Tuning a nanobody against a DUF6922 domain protein

The starting design is a 115-residue nanobody that sits against a mostly helical patch of its target, a DUF6922 domain-containing protein from Bacteroidota. Nothing here has been tested at the bench, so every structure and every effect on binding is a model's prediction.

Target sequence: MNDKNISPKDFSPHLFWDVDVATLDFEKHKIFVIRRVMEYGKLNDWHLLKSRFSMDEIKEAIISARSMDPKVVSFMSLLTNVPKESFRCYTNQQSTPTFYGY

Starting nanobody: QVQLQESGGGLVQAGGSLRLSCAVSGIDIEDYWLYWYRQAPGKQRELVAIITPYGGAAYADSAKGRFTISRDNTKNTVYLQMDNLKPEDTAVYYCNAGLGSLNYWGQGTQVTVSS

The predicted pose of the binder on its target:
Amino acid sequence: MNDKNISPKDFSPHLFWDVDVATLDFEKHKIFVIRRVMEYGKLNDWHLLKSRFSMDEIKEAIISARSMDPKVVSFMSLLTNVPKESFRCYTNQQSTPTFYGY
Amino acid sequence: QVQLQESGGGLVQAGGSLRLSCAVSGIDIEDYWLYWYRQAPGKQRELVAIITPYGGAAYADSAKGRFTISRDNTKNTVYLQMDNLKPEDTAVYYCNAGLGSLNYWGQGTQVTVSS
């Protein structure tokens, strides 16, 4: 967590198509922002994310998220050496025939 | 219509290097998540490496420090550079491409590492 001057407007506009970017707060909406970058980000978005948040913060956000693209879970599991079974969204999807990530 | 074709496998002595290629046709890999898996005889298929659309790479512990996944979007190709190969790396290696629910597999290429 190195650069507190990074704002939501610095990220690619396509990440936040469904919200008013001026209303986003990186502390209040941390999981949402991290999820959008991990699922839909471009290279620069990833660099900005890593500049704003520590890897521990990114990991914890993905582990605790109710919904996450399975590809992101696989990537983070491998990157951080955390078993997929430790991720909330992965466990729910495996134990439920249909999973709707809210 | 979509085809993933691995190449570059073969027989190599322990300590040697190989570079696997996976040429992709029918899709543009730019937005795809790209993977290498491997399966040794009598074992389950295991994930070796991932590269994201945004250039992040991650590796299984068995591959860290020895293998490098990369992508060349202009050639529509994903690579696995394998250095310091060990007999335990002997397996069929598969490339895989994913985007949302779309999921495409190659046919595999054999890598055999002799002691």
């Amino acid at each position: 967590m190195n650069d507190k001057n990074i704002s939501p407007k610095d990220f690619s506009p396509h990440l936040f198509w469904d919200v008013d970017v001026a209303t986003l707060d990186f502390e209040k909406h941390k999981i949402f922002v991290i999820r959008r970058v991990m699922e839909y980000g471009k290279l620069n978005d990833w660099h900005l994310l890593k500049s704003r948040f520590s890897m521990d913060e990114i990991k914890e956000a993905i582990i605790s998220a109710r919904s996450m693209d399975p590809k992101v879970v696989s990537f983070m599991s491998l990157l951080t050496n955390v078993p997929k079974e430790s991720f909330r969204c992965y466990t729910n999807q495996q134990s439920t025939p249909t999973f709707y990530g809210y | 219509q979509v085809q993933l074709q691995e190449s570059g496998g073969g027989l190599v002595q322990a300590g040697g290097s190989l570079r696997l290629s996976c040429a992709v046709s029918g899709i543009d890999i730019e937005d795809y998540w790209l993977y290498w898996y491997r399966q040794a005889p009598g074992k389950q298929r295991e994930l070796v490496a991932i590269i994201t659309p945004y250039g992040g790479a991650a590796y299984a512990d068995s591959a860290k420090g020895r293998f490098t996944i990369s992508r060349d979007n202009t050639k529509n190709t994903v690579y696995l550079q394998m250095d310091n190969l060990k007999p335990e790396d002997t397996a069929v290696y598969y490339c895989n491409a994913g985007l949302g629910s779309l999921n495409y597999w190659g046919q595999g290429t054999q890598v055999t590492v002799s002691s």

Numbering is sequential along each chain and follows no antibody scheme. In the binder's CDR1, D31 forms a salt bridge with target K42, and W33 lies against K71, V72 and F75. In CDR2, I50, T52 and A58 gather around target F75, while framework L47 rests on target L78. Binder Y54 meets target M38, G41, K42 and W46 and hydrogen-bonds to the M38 backbone. Each design below is one mutation away from the parent sequence, meaning the best design up to that point.

Bottom line on Y59R, in CDR2: predicted binding is essentially unaffected. Tyrosine and arginine both only graze target L78, so this position seems peripheral. A hydrogen bond appears between binder D61 and target N81 without evident benefit, and the parent keeps Y59.

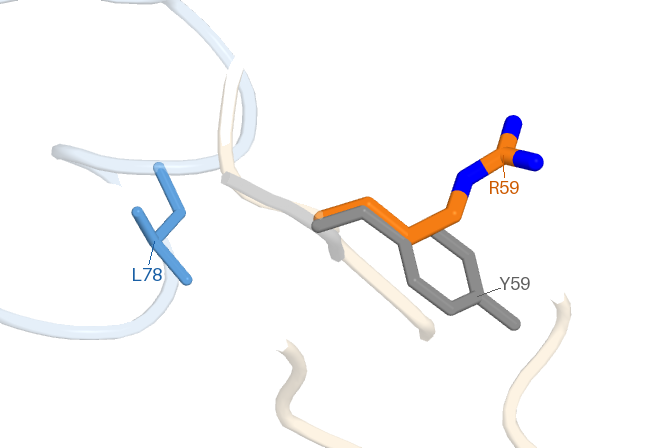
Y59R beside target L78, with the old side chain in gray, the new one in orange and the target in blue. In every panel, a dashed line is a polar contact in that particular model; some don't hold up in repeat predictions, and the text doesn't count them.

The model suggests that I50T, in CDR2, leaves affinity lower than before. Isoleucine sits against target S74, F75 and L78, whereas the threonine design cannot be placed reliably. A smaller side chain bearing a hydroxyl is probably a poor match for this largely oily surface.

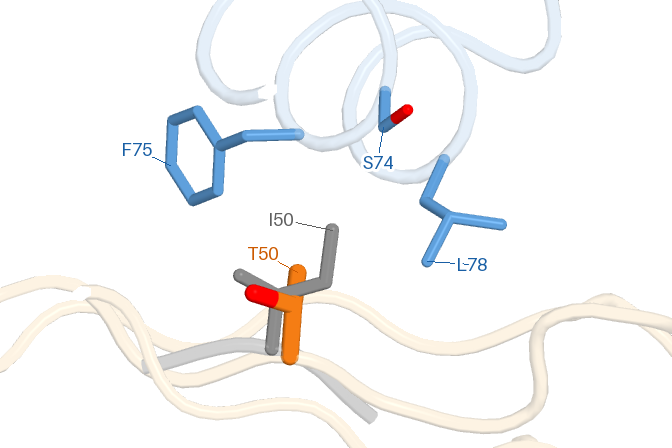
I50T with target S74, F75 and L78.

Carrying A58I in CDR2, the binder is expected to bind less well than the parent sequence. The alanine methyl tucks against target F75, L78 and L79, and with isoleucine no dependable pose emerges. Hydrophobic neighbors might seem to invite a larger side chain, but there is probably no room for one.

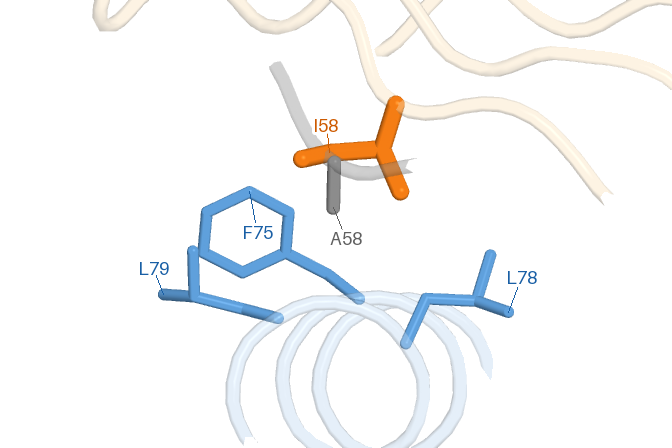
A58I with target F75, L78 and L79.

If you make G56I in CDR2, predicted binding goes up sharply. Glycine only brushes target W46 and F75, while isoleucine settles against F75 and L79, plausibly covering hydrophobic surface that was left open. The whole binder also shifts. Its E30 now meets target L43, and D31 lies against K42 and hydrogen-bonds to the L43 backbone. Binder Y54 gives up target M38 and G41, hydrogen bond included. The gain may come from both the new side chain and the new seating, and this design becomes the parent sequence.

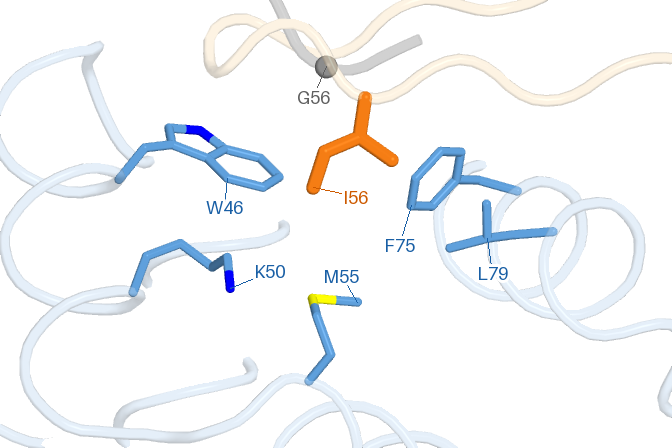
G56I among target W46, K50, M55, F75 and L79.

The verdict on Y54F, in CDR2: much poorer predicted binding. In the new parent, tyrosine lies along target W46, H47 and K50. Phenylalanine keeps only W46, and binder T52 loses its own contact with that tryptophan. Since only a hydroxyl is removed, that group may help an aromatic ring sit beside the polar histidine and lysine.

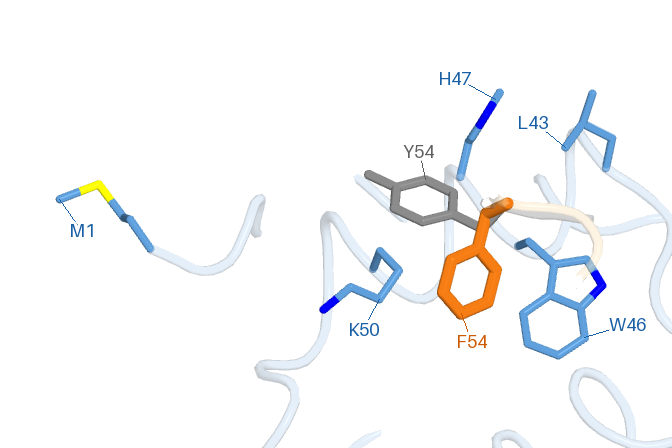
Y54F with target residues including W46, H47 and K50.

According to the model, G100R in CDR3 leaves affinity far lower. Glycine makes a backbone-to-backbone hydrogen bond with target E39. With arginine, a backbone hydrogen bond goes to target K71 instead, the binder moves, and its E30 and D31 lose their hold on target K42 and L43. New contacts from binder Y54 and I56 do not compensate. Glycine probably permits a close approach that a long side chain prevents.

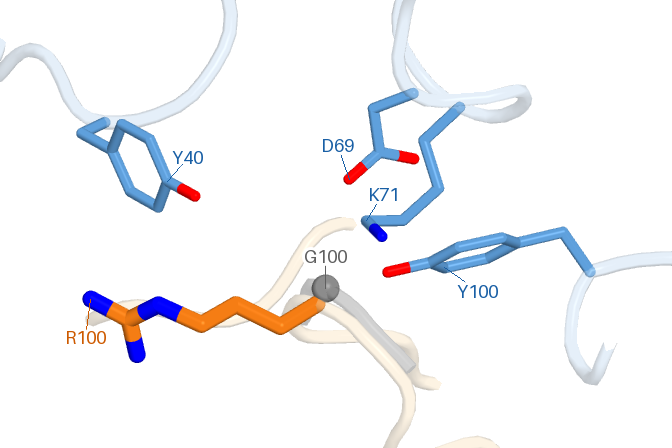
G100R near target Y40, D69, K71 and Y100, with the old binder laid onto the new pose.

With W33Y in CDR1, the binder is predicted to be badly impaired relative to its parent. Tryptophan spans target M38, W46, K71, V72 and F75 and hydrogen-bonds to the M38 backbone. Tyrosine preserves that bond but nestles only against F75, and binder E30 comes off target L43. The breadth of the indole ring appears to matter, since the hydrogen bond alone is not enough.

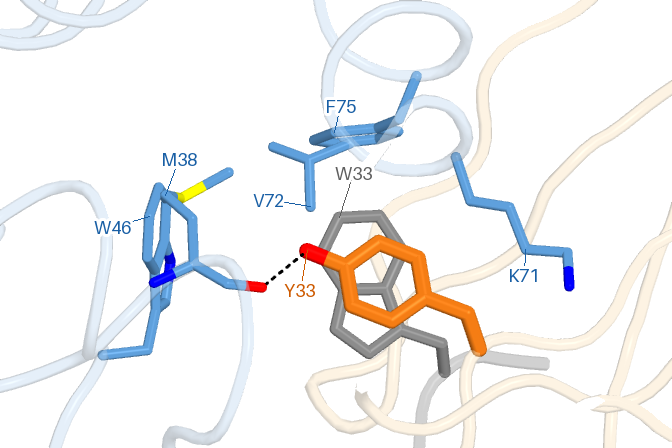
W33Y with target M38, W46, K71, V72 and F75.

Make D31Y in CDR1, and computed binding falls steeply. Aspartate rests on target K42 and bonds to the L43 backbone, but tyrosine finds no lasting partner. Binder E30 loses target L43 and W33 loses M38 and W46, although binder Y54 and I56 pick up contacts. A short carboxylate is well suited to accepting a bond from a backbone NH, which may steady this whole loop.

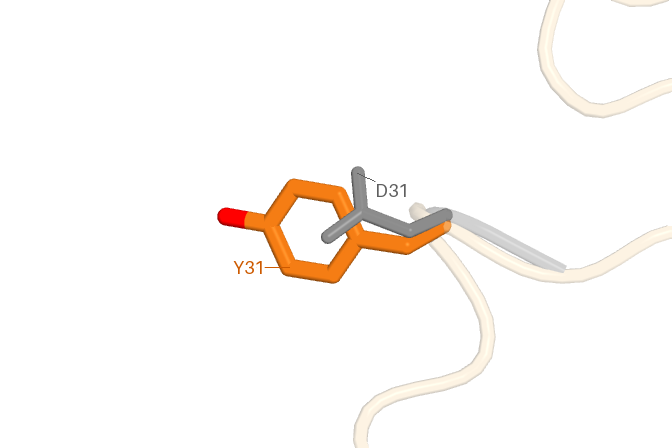
D31Y with the old binder laid onto the new pose and no target residue near enough to draw.

Bottom line on E30F, next door in CDR1: far weaker modelled binding. Glutamate leans on target L43, and although phenylalanine might seem a natural partner for leucine, it makes no stable contact. The pose changes, with binder D31 losing target K42 and L43, W33 losing M38, and Y54 moving onto the target's G41 to L43 stretch. The bulky ring probably disrupts how CDR1 sits.

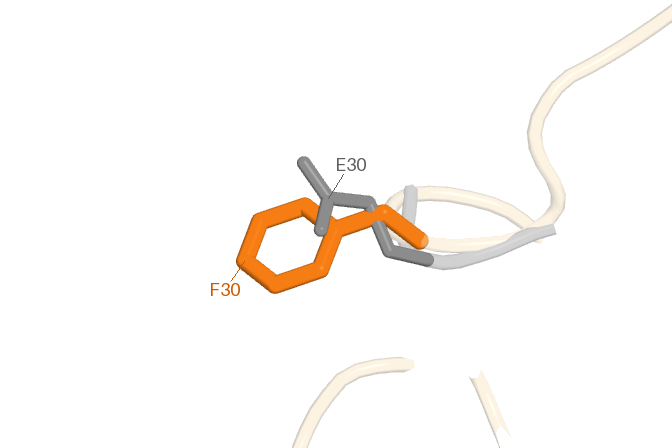
E30F with the old binder laid onto the new pose and no target residue within drawing range.

The model puts the affinity of T52F, in CDR2, far below the parent's. Threonine fits against target W46 and F75, and the phenylalanine design has no trustworthy pose. The likely trouble is crowding, with a third aromatic ring pushed into a space sized for threonine.

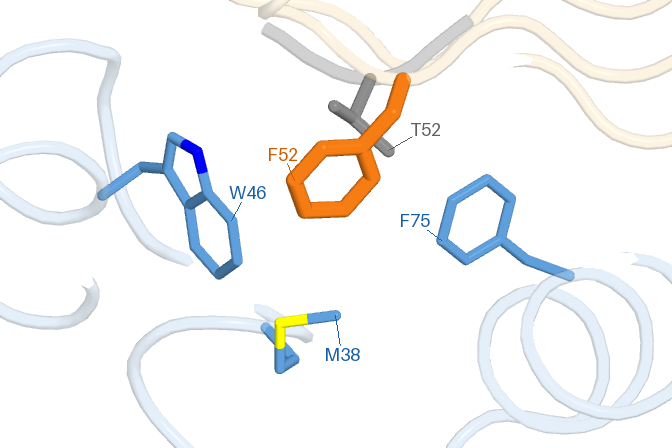
T52F with target M38, W46 and F75.

Carrying P53E in CDR2, the nanobody is expected to bind much more weakly. Proline rests on target W46, while glutamate leaves the model unsure where the binder goes. The mutation both frees a constrained backbone and puts a charge beside a hydrophobic ring, and either could be responsible.

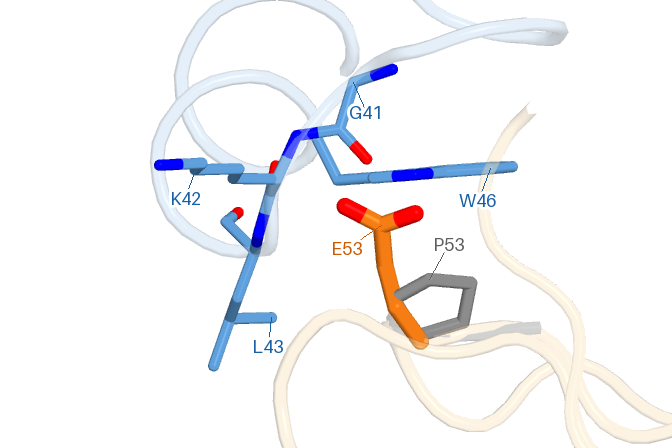
P53E laid onto the earlier design's pose, near target G41, K42, L43 and W46.

If you make I56F in CDR2, predicted binding goes down a long way. Isoleucine contacts target F75 and L79, whereas phenylalanine leaves L79 and reaches L43, W46 and H47 as well as F75. The binder shifts, and its E30 and D31 come away from target K42 and L43. The ring touches more of the target, but apparently at the expense of the overall fit.

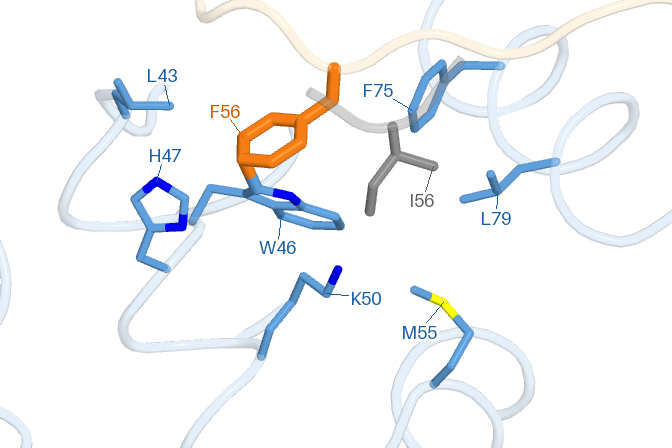
I56F with target residues including L43, W46, H47, F75 and L79.

The upshot of Y54I, in CDR2: improved predicted binding. Isoleucine meets the same target residues as tyrosine, W46, H47 and K50, so the contacts alone do not explain the gain. Given how phenylalanine fares, a compact branched side chain may simply fit this helix surface more easily than a ring. The parent sequence now carries both G56I and Y54I.

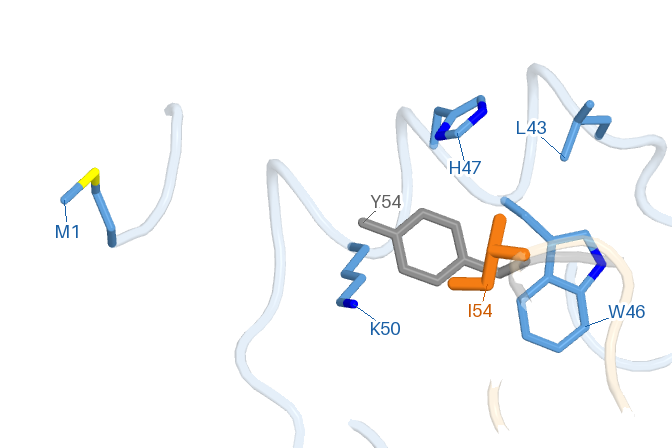
Y54I with target residues including W46, H47 and K50.

The model suggests that A57L, in CDR2, lowers affinity. Neither alanine nor leucine does more than skim target L79, so the added bulk buys no real packing. Elsewhere, binder I54 loses target K50 while binder L99 gains target K42. The cost may be indirect, but its cause is unclear.

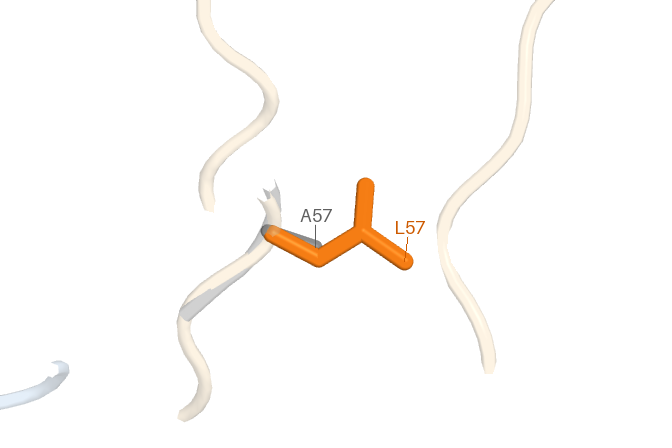
A57L, with no target residue close enough to show.

With D31Q in CDR1, the binder's predicted affinity falls far short of the parent's. Glutamine keeps neither aspartate's contact with target K42 nor its bond to the L43 backbone. Binder W33 also loses its hydrogen bond to target M38, I54 loses K50 and L99 loses Y40, though binder I50 gains S74 and L78. With both an aromatic and a polar replacement faring badly, aspartate's length, charge or both seem important.

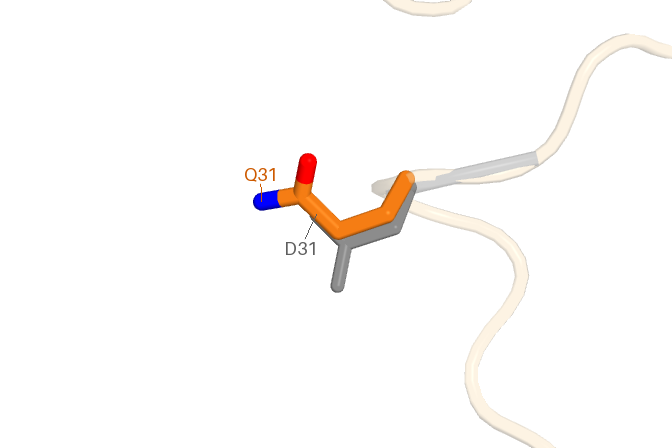
D31Q with the old binder laid onto the new pose and no target residue close enough to appear.

Make I54V in CDR2, and modelled binding stays about where it is. Valine keeps target W46 but does not reach H47 and K50 as isoleucine does. This suggests that a branched aliphatic group against W46 supplies most of what the position needs. The parent retains I54.

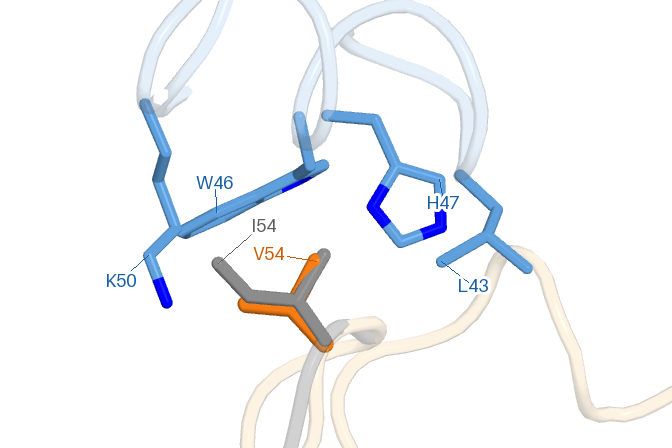
I54V with target L43, W46, H47 and K50.

Bottom line on P53V, in CDR2: poorer predicted binding. Valine keeps proline's contact with target W46 and adds L43, but binder L47 slips off target L78. Staying hydrophobic is evidently not sufficient, which fits the idea that proline helps shape the loop.

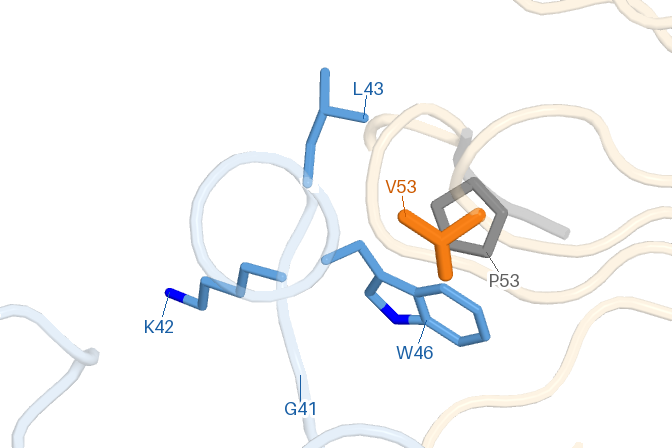
P53V with target G41, K42, L43 and W46.

The model indicates that E30A, in CDR1, leaves affinity roughly unchanged. Glutamate's contact with target L43 dwindles to a light touch with alanine, so neither that contact nor the charge looks essential. The harm from phenylalanine here therefore more likely reflects its bulk. E30 stays in the parent.

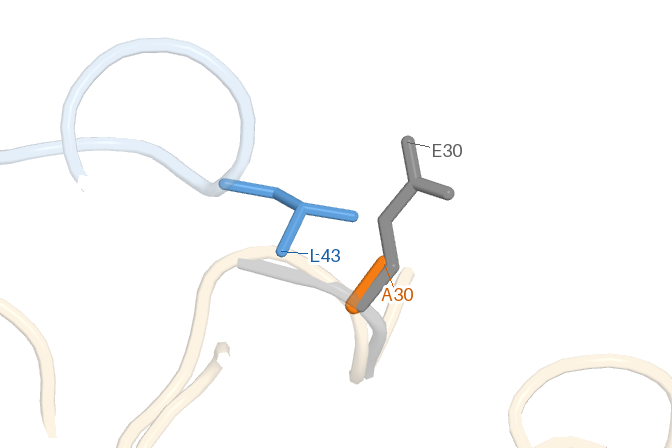
E30A beside target L43.

Carrying T52S in CDR2, the binder is predicted to be much weaker than its parent. Serine still touches target W46 and F75, as threonine does, but binder W33 loses target K71 and V72. Threonine's methyl group may help hold the surrounding packing in place. Together with T52F, this points to a position with little tolerance for a change of size in either direction.

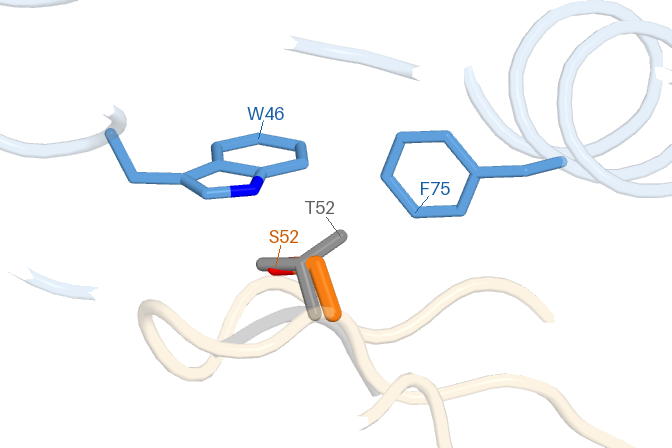
T52S with target W46 and F75.

The best design overall is the starting nanobody with G56I and Y54I. It has a confidently modelled interface and is predicted to bind far better than the start.

Final nanobody: QVQLQESGGGLVQAGGSLRLSCAVSGIDIEDYWLYWYRQAPGKQRELVAIITPIGIAAYADSAKGRFTISRDNTKNTVYLQMDNLKPEDTAVYYCNAGLGSLNYWGQGTQVTVSS

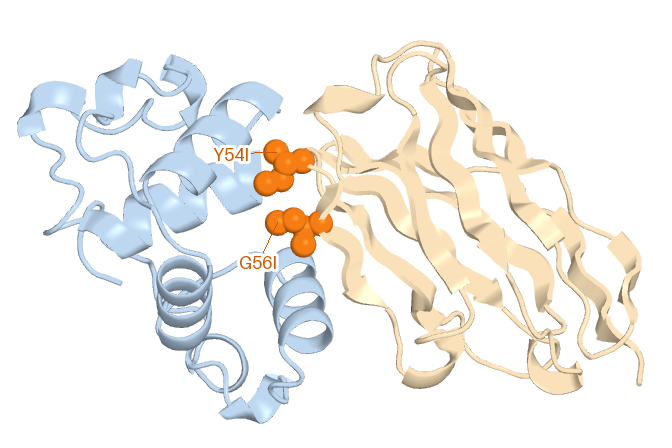
The whole final complex, with the target in pale blue, the binder in pale orange and the side chains changed by Y54I and G56I as orange spheres.

For this target, the predictions favor closely fitted hydrophobic cover over W46, F75, L78 and L79. On the binder, that means a broad tryptophan at 33, threonine at 52, proline at 53 and, judging from the starting pose, isoleucine at 50 and a small alanine at 58. Isoleucine at 56, against target F75 and L79, gives the largest predicted gain. Position 54 does best with a branched aliphatic residue, isoleucine or valine, on target W46.

Around that core, the predictions favor hydrogen bonds to the target's backbone, from binder D31 to L43, W33 to M38 and G100 to E39. Binder position 30 tolerates alanine and position 59 tolerates arginine, with no clear gain from either. The changes to avoid are phenylalanine at 30, 52, 54 or 56, extra bulk at 57, 58 or 100, trimming at 33, 50 or 52, and replacing D31 or P53. Check each mutation across the whole interface, because a side chain that gains contacts locally can still lower predicted binding when contacts elsewhere are lost.